Shaping a minibinder against a MobA-like protein

The target is a MobA-like NTP transferase domain-containing protein from Bacillales, and the sequence used here may cover just one domain. The binder is a 69-residue miniprotein with two helices.

Target sequence: MQDSKIVGIYLAAGKSSRMGENKLLLPLKNTTLGSLALNTALTTNLDHIVVVTKEEDPLDWLDYIFFTSLFVKRWTHVTCAEAKEGQAYSLRRGLQEVNAMKAEAALVFLADQPFVTVRIMNNLISRYRTILNEGRERDFVAASFKGIVRPPILFSRNMFPTLEKLEGDMGARKLIRKSFIGNGDTIEYEDERAFFDIDTREEYEQVKEGIPYK

Starting binder: DDDDDDDDDEEEFDRLARRLDEIYRSGFDDDDDYREAFREGIEIFLEMNRIMLRAWREDGGRRRRRRRR

Predicted complex (target, then binder):
């Protein structure tokens, strides 16, 4: 039971149309917006991370540290040709690799939430491993903010077939709200920054202005 | 299914990893050097990435004859 593999799926194939430029490349906290959550995830208890991007992504937003011997074996990159048609397809693409690695669970997290914390991600992982060690089953362990389920969300492998059937812009959060009463856990947080989505130029500027810069 | 092929992939992956690490360690003196080094680094990484993805796909269909360690 102790050797079950938990793999992250980093959804970085989202649209940047409201920003007027590639959002992932925008400067933030001494690196790029797209690199923040990935760097956080690489310091968690995840066994591996699958990074999903659009087919055309030049990958120029990736921080150089990801290519060092410290991290280079901890993640892989895949593209999703249908990413612009909805998040469900990016998730499906990531699940293909998670299945090939025979992972027991997948932790789904988004580039739009650059300030997600190691504590939040490790709490979800720890809760799930406790459930497994007790011989119980759960479909998911999800973060919650202001009473609403939000990424990151950890799905056990028994959910992978259901997630693979999602279409369009149907996100994993919507599936949980419709289907998973009693079979999942949520962990409520009060950390506004960790759950702040950066989707517009105004949101980026608000966050950039509030971060100390030396 | 040849054991030599698997050893060649591991050696090639490790060779690429050393080249990648050297490129980023020796870095850049100006923006043009950085941009070129970074582009080369991405190309090397993508090749390493193909090797890793291929290995999982092949091992997924067969018990790993030498990767149980």
């Amino acid at each position: 039971m102790q050797d079950s593999k938990i793999v992250g799926i980093y959804l970085a194939a989202g649209k940047s149309s409201r920003m007027g430029e590639n959002k992932l490349l925008l400067p933030l906290k001494n690196t790029t917006l797209g690199s923040l959550a990935l760097n956080t995830a690489l310091t968690t208890n995840l066994d591996h991370i699958v990074v999903v991007t659009k087919e055309e992504d030049p990958l120029d937003w990736l921080d150089y540290i990801f290519f060092t011997s410290l991290f280079v074996k901890r993640w892989t990159h895949v593209t999703c040709a249908e990413a612009k048609e909805g998040q469900a397809y990016s998730l499906r693409r990531g699940l293909q690799e998670v299945n090939a690695m025979k992972a027991e669970a997948a932790l789904v997290f988004l580039a739009d939430q650059p300030f997600v914390t190691v504590r939040i991600m490790n709490n979800l992982i720890s809760r799930y491993r406790t459930i497994l060690n007790e011989g119980r089953e759960r479909d998911f362990v999800a973060a919650s903010f202001k009473g609403i389920v939000r990424p990151p969300i950890l799905f056990s492998r028994n959910m992978f077939p259901t997630l693979e059937k999602l279409e369009g812009d149907m996100g994993a959060r919507k599936l949980i709200r419709k289907s998973f009463i009693g079979n999942g856990d949520t962990i409520e947080y009060e950390d506004e920054r960790a759950f702040f989505d950066i989707d517009t130029r105004e949101e980026y500027e608000q966050v950039k202005e509030g971060i100390p810069y030396k | 299914d040849d054991d030599d092929d698997d050893d060649d992939d591991e050696e090639e992956f490790d060779r690429l990893a050393r080249r990648l690490d050297e490129i980023y360690r020796s870095g850049f003196d100006d923006d043009d050097d950085y941009r070129e080094a970074f582009r080369e680094g991405i190309e090397i990484f993508l090749e390493m990435n193909r090797i890793m993805l291929r290995a999982w796909r092949e091992d997924g269909g067969r018990r790993r004859r030498r990767r149980r360690r």

The site we follow combines helix, strand and loop, mostly between target residues Pro58 and Val78, with His48 and a helical stretch from Arg93 to Met101 alongside. All structures and binding outcomes here come from computation, with nothing measured.

Each step mutates the reference, meaning the best design so far. We begin with the starting binder, which has no reliable modelled position on the target.

Q: True or false: the variant with Leu20→Ile and Asn49→Ser is predicted to bind less tightly than the reference.

A: True, predicted binding is weaker. Position 20 in helix 1 stays greasy but branches closer to the backbone, while position 49 in helix 2 gets a shorter polar group. Neither design docks convincingly, so the target residues nearby are only tentative neighbours.

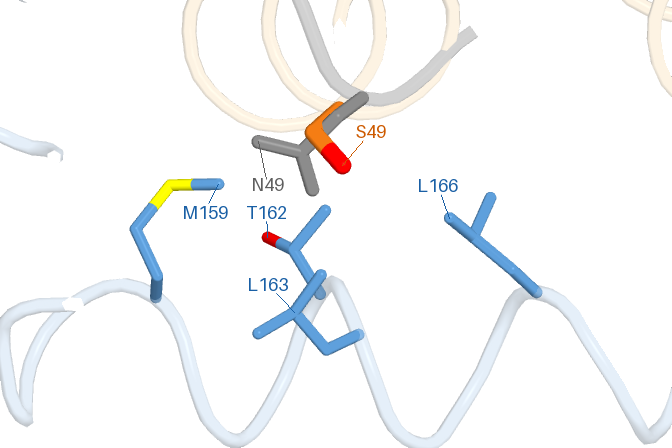
Asn49→Ser near target Met159, Thr162, Leu163 and Leu166, with the old binder overlaid on the new pose, the old side chain gray, the new one orange and target residues blue. Only one of the repeated predictions is pictured each time, with dashes for its possible hydrogen bonds; the discussion ignores those that don't recur across predictions.

Q: True or false: Asp14→Tyr with Asn49→Ser strengthens predicted binding.

A: False; it gets weaker. An aromatic ring replaces an acid in helix 1, but there are no dependable contacts to explain the drop.

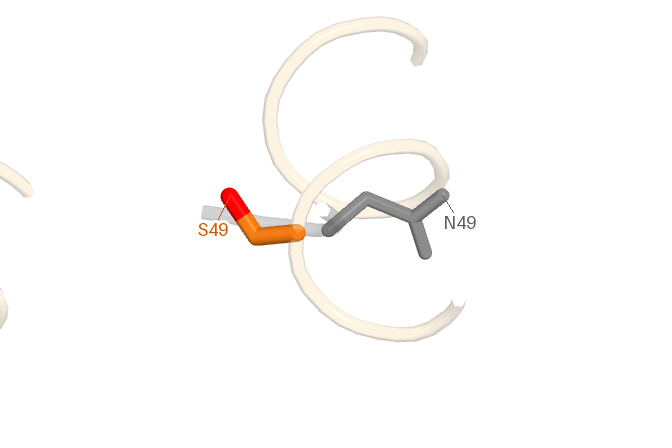
Asn49→Ser, with no target residue close enough to draw.

Q: Does Phe13→Asn with Tyr24→Ser retain, exceed or fall short of the reference's predicted binding?

A: It falls short. Two helix 1 rings become small polar groups, removing surface that could be buried, and the binder still finds no settled position.

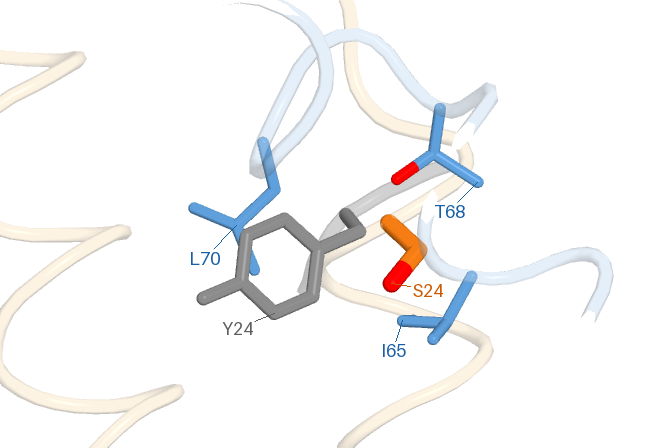
Tyr24→Ser near target Ile65, Thr68 and Leu70.

Q: Do Phe13→Arg and Leu20→Arg make a stronger or a weaker predicted binder?

A: A weaker one. Positive charges replace two hydrophobic side chains in helix 1. Charges are costly to bury, though the uncertain placement leaves that explanation untested.

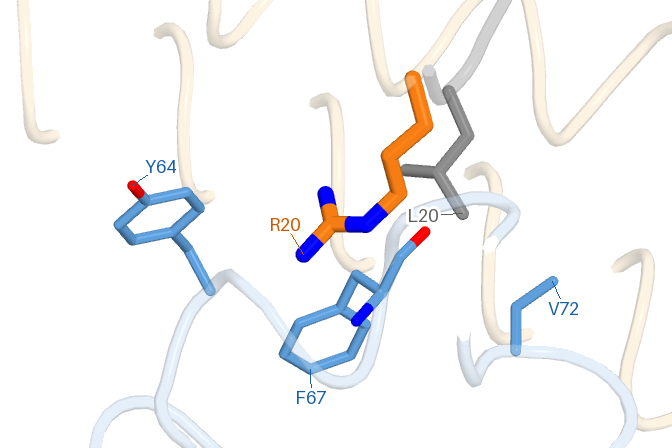
Leu20→Arg near target Tyr64, Phe67 and Val72.

Q: Is the variant with Phe45→His and Asn49→His predicted to be the better binder?

A: No, it is predicted worse. The two histidines sit a turn apart on helix 2, and the one at 45 is more polar than the ring it replaces. No trustworthy interface forms.

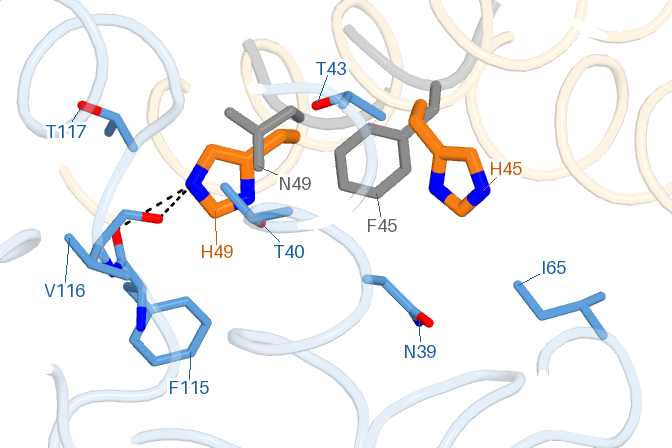
Phe45→His and Asn49→His near target Asn39, Thr40, Thr43 and Phe115.

Q: True or false: Asp14→Arg, Tyr24→Met, Phe38→Leu and Phe45→Tyr together loosen predicted binding.

A: False; it is roughly equal. Helix 1 reverses a charge and loses a ring, while the helix 2 swaps are fairly conservative. Docking remains uncertain, and the reference stays.

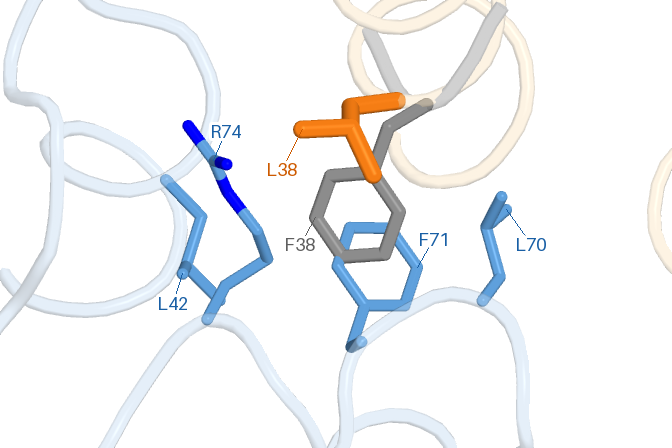
Phe38→Leu near target Leu42, Leu70, Phe71 and Arg74.

Q: True or false: Asp21→Tyr, Asn49→His, Met52→Ser and Trp56→Asn strengthen predicted binding.

A: False; it weakens. Helix 1 loses an acid, and late helix 2 trades two large hydrophobic groups for small polar ones. No reliable contacts tell us which matters.

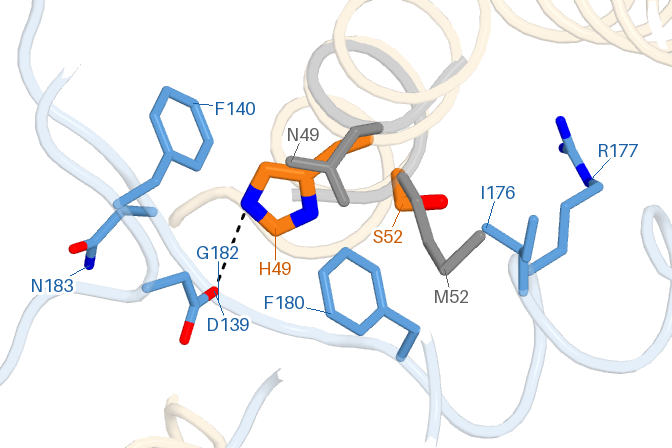
Asn49→His and Met52→Ser near target Asp139, Phe140, Ile176 and Arg177.

Q: With Asp14→Gly, Asn49→His and Gly60→Tyr, is predicted binding retained, exceeded or reduced?

A: Reduced. Glycine can loosen helix 1, and tyrosine restricts the loop after helix 2, but with the binder still unplaced these are guesses.

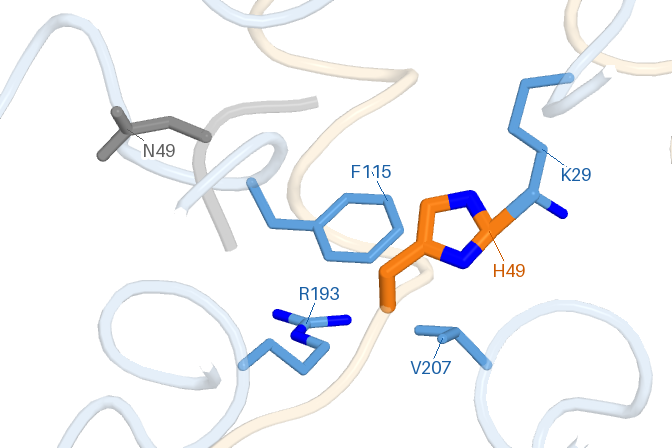
Asn49→His near target Lys29, Phe115, Arg193 and Val207.

Q: Which better describes the variant with Tyr24→Leu, Ile42→Tyr, Leu53→Tyr and Trp56→Met: a stronger predicted binder or a weaker one?

A: A weaker one. Rings disappear at 24 and 56 and appear at 42 and 53 in helix 2. Moving this bulk around yields no convincing fit.

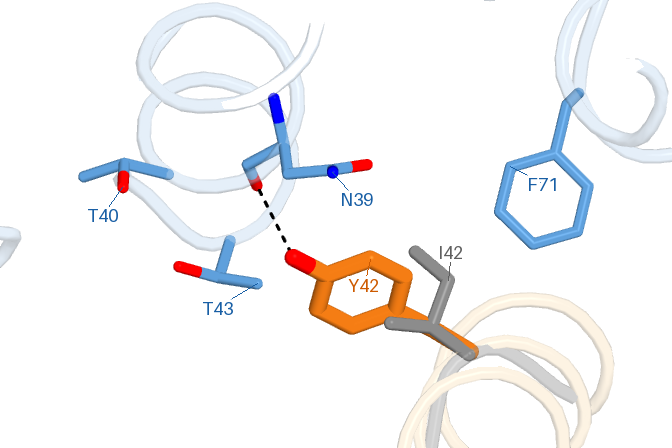
Ile42→Tyr near target Asn39, Thr40, Thr43 and Phe71.

Q: Are Phe13→Glu, Phe45→Asp, Asn49→Thr and Leu53→Phe predicted to give the better binder?

A: No, a worse one. Each helix swaps a phenylalanine for an acid, which may cost useful hydrophobic surface, although there is no firm interface to check.

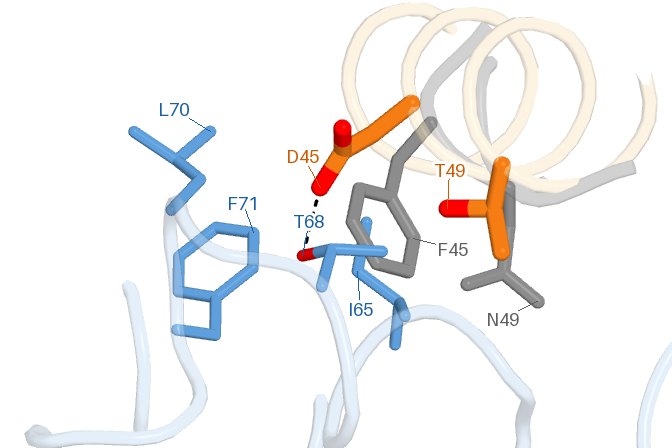
Phe45→Asp and Asn49→Thr near target Ile65, Thr68, Leu70 and Phe71.

Q: True or false: the variant with Tyr24→Ala, Phe38→Thr, Trp56→Tyr and Gly60→Trp is expected to bind less tightly than the reference.

A: True. Both helices lose aromatic bulk while the trailing loop gains it. The pose stays unresolved, and so does the cause.

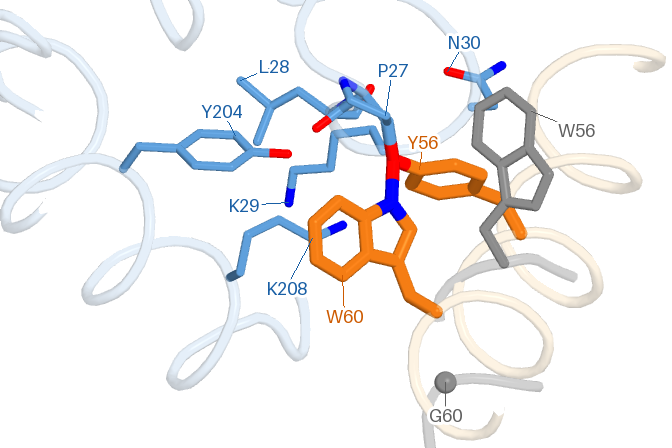
Trp56→Tyr and Gly60→Trp near target Pro27, Leu28, Lys29 and Tyr204.

Q: True or false: Asn49→Glu, Met52→Gln and Gly60→Ile improve predicted binding.

A: False; it declines. Helix 2 becomes more polar and the loop gains a branched side chain, again without dependable contacts.

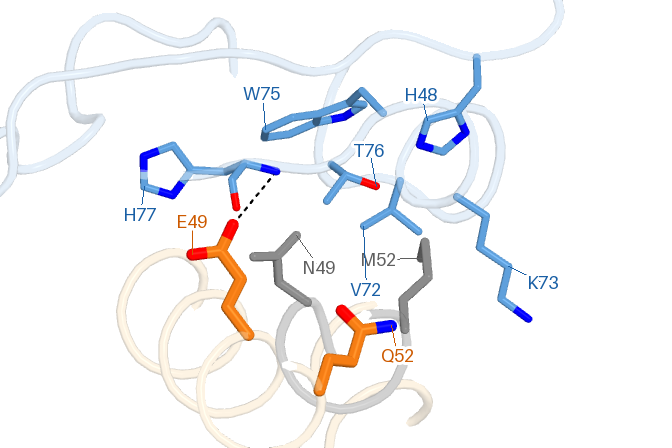
Asn49→Glu and Met52→Gln near target His48, Lys73, Thr76 and His77.

Q: Does Gly41→Ala with Met48→Tyr retain, exceed or fall short of the reference's predicted binding?

A: It exceeds it, and this variant becomes the reference. The mutated helix 2 residues do little directly: Ala41 has no persistent target contact, and Tyr48 only grazes target Lys73. Alanine favours a helix more than glycine does, so it may steady the scaffold, but the two mutations cannot be separated.

An interface is now readable. Binder Tyr24 rests against target Tyr64, and binder Phe38 against target Asp60, Tyr64 and Phe67. Binder Asn49 lies along target Thr76 and His77, hydrogen bonding to the His77 backbone.

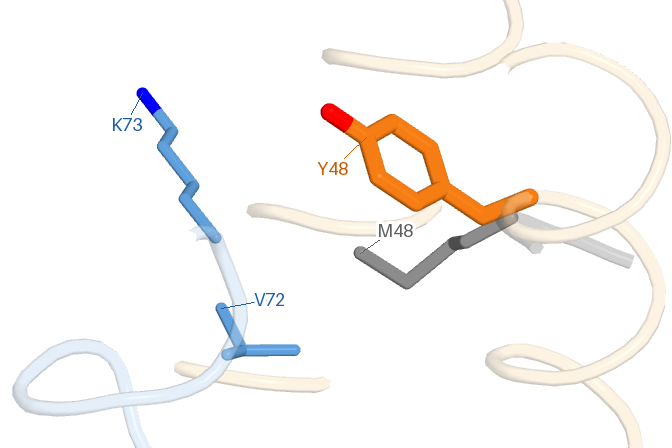
Met48→Tyr beside target Val72 and Lys73.

Q: Do Tyr24→Phe, Phe38→Tyr and Asn49→Glu make a stronger or a weaker predicted binder?

A: A much weaker one, with no reliable pose left. All three alter contacts we have just met. Position 24 loses a hydroxyl beside target Tyr64, while 38 gains one where it may crowd the target's rings or Asp60.

Glutamate at 49 also lacks asparagine's amide, so it cannot donate a side-chain hydrogen bond to the target backbone. Any of these could contribute.

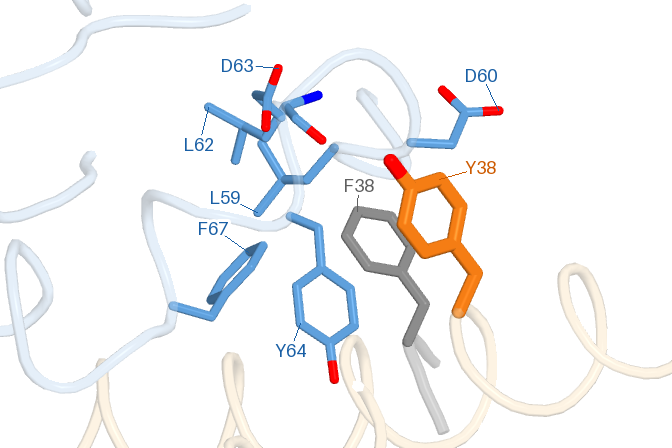
Phe38→Tyr, overlaid on the earlier pose, beside target Leu59, Asp60, Tyr64 and Phe67.

Q: Is the variant with Leu20→Asn, Tyr48→Phe and Gly60→Arg predicted to be the better binder?

A: No, it is predicted far worse, and docking becomes uncertain again. In the reference, binder Leu20 leans on target Phe67 and hydrogen bonds through its backbone to target Tyr64. Asparagine is a poor helix former and may be too polar for that spot.

Binder Tyr48 only brushes target Lys73, and Gly60 has no lasting contact. That makes position 20 a plausible suspect, though it is not tested alone.

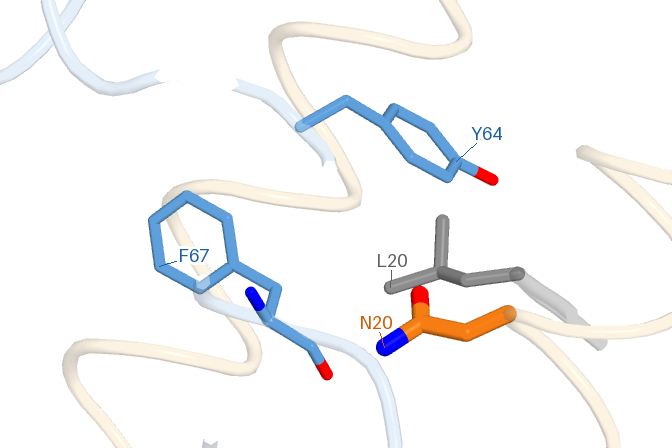
Leu20→Asn, overlaid on the earlier pose, beside target Tyr64 and Phe67.

Q: True or false: the variant with Phe13→Met, Tyr24→Gly and Gly27→Ile is predicted to bind less tightly than the reference.

A: False; it is predicted to bind far more tightly and becomes the reference. Where binder Tyr24 pressed against target Tyr64, Gly24 now makes a backbone hydrogen bond to it. Removing the side chain may let that target ring approach helix 1 more closely.

Positions 13 and 27, the latter in the connecting loop, have no steady target contacts before or after. They could still act through the fold, so the gain belongs to the trio.

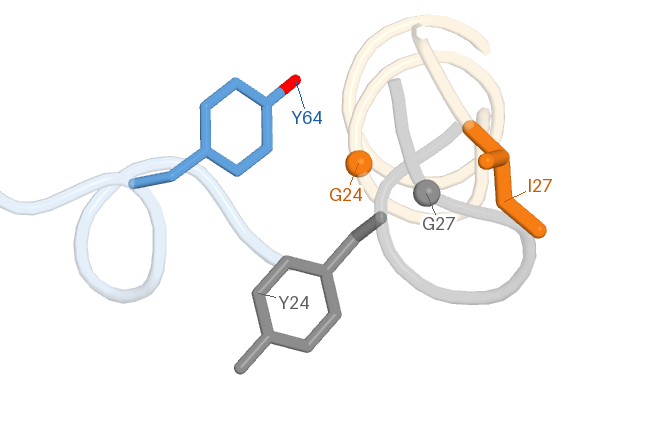
Tyr24→Gly and Gly27→Ile beside target Tyr64.

Q: True or false: Ile23→Lys, Ile42→Pro, Phe45→Leu and Trp56→Asp strengthen predicted binding.

A: False; it gets far weaker, and the pose is no longer credible. All four original residues touch the target. Binder Ile23 meets target Tyr64, and binder Ile42 meets target Leu59 and Phe67. Binder Phe45 spans target Phe67, Val72, Trp75 and His77, while binder Trp56 covers target His48, Thr76 and Met101.

The mutations put charges at two packing positions, shrink a central ring and place proline inside helix 2, where it is likely to cause a kink. Their individual costs are unknown.

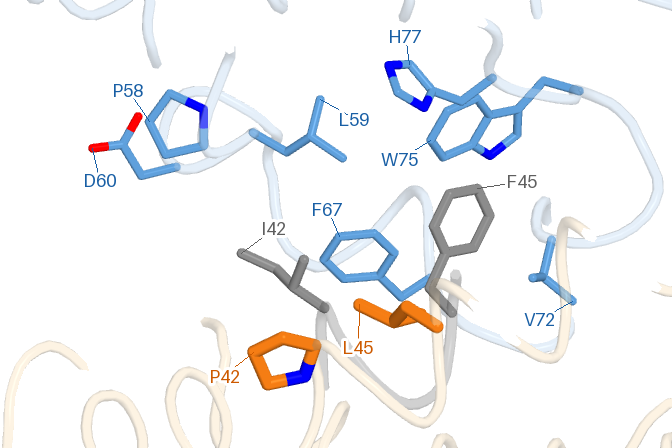
Phe45→Leu and Ile42→Pro, overlaid on the earlier pose, beside target Leu59, Phe67, Val72, Trp75 and His77.

Q: Does the variant with Leu20→Ala, Phe28→Arg, Phe38→Leu and Trp56→Thr retain, exceed or fall short of the reference's predicted binding?

A: It exceeds it and becomes the reference. Binder Ala20 gives up leucine's contact with target Phe67 but keeps the backbone bond to Tyr64. Binder Leu38 touches the same target Asp60, Tyr64 and Phe67 as phenylalanine did. Binder Thr56 leaves target His48 and Thr76, keeps Met101 and adds Ala100. Loop position 28 stays clear of the target.

Elsewhere, binder Ala17 now meets target Ser69, binder Ile27 reaches target Tyr64, and binder Tyr34 hydrogen bonds to the Tyr64 backbone. Binder Ile23 loses target Tyr64, and binder Asn49 and Met52 lose target Thr76. Smaller side chains may let the helices reseat, though no single mutation can be credited.

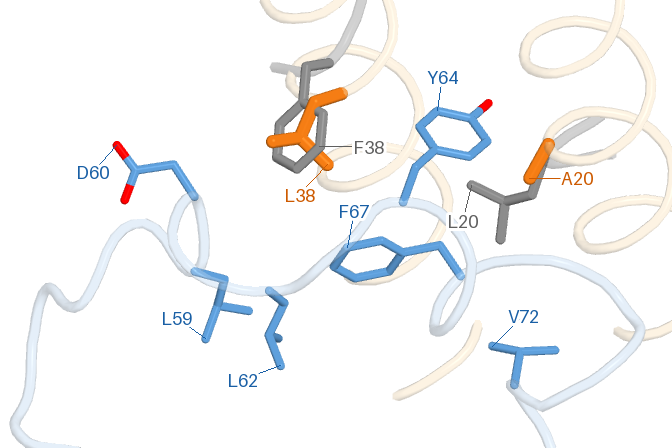
Phe38→Leu and Leu20→Ala beside target Leu59, Asp60, Tyr64, Phe67 and Val72.

That variant is the best overall, with a confidently modelled interface and far better predicted binding than the start. It carries Phe13→Met, Leu20→Ala, Tyr24→Gly, Gly27→Ile, Phe28→Arg, Phe38→Leu, Gly41→Ala, Met48→Tyr and Trp56→Thr.

Final binder: DDDDDDDDDEEEMDRLARRADEIGRSIRDDDDDYREALREAIEIFLEYNRIMLRATREDGGRRRRRRRR

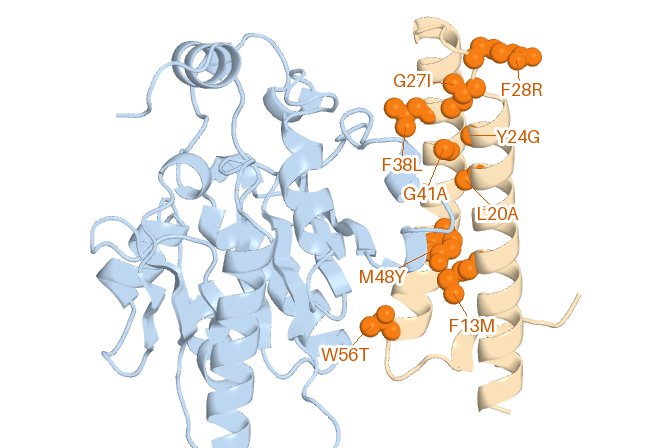
The final complex, with the target pale blue, the binder pale orange and side chains that differ from the start as orange spheres.

So what does this target want? The predictions favour a close fit around its Tyr64 and Phe67. On the binder, small Ala20 and Gly24 offer backbone hydrogen bonds to Tyr64, while Ile27, Tyr34, Leu38 and Ala41 pack around it. Hydrophobic Ile42 and aromatic Phe45 cover target Leu59 and Phe67, with Phe45 extending to Val72, Trp75 and His77. Farther along, binder Tyr48 and Met52 lie against target Lys73, Leu53 against Thr76, and compact Thr56 against Ala100 and Met101.

Polar groups are favoured where they have partners. Binder Asp21 hydrogen bonds to target Ser69, and binder Asn49 to the backbone of target His77. Binder Arg57 forms a salt bridge with target Glu97, although it also sits near the like charge of Arg93.

The predictions argue against replacing Asn49, since every variant that does so fares worse. They also discourage proline within helix 2, strongly polar side chains at 20 or 45, and charges at 23 or 56. Each of these appears only alongside other mutations, so they are cautions drawn from combinations.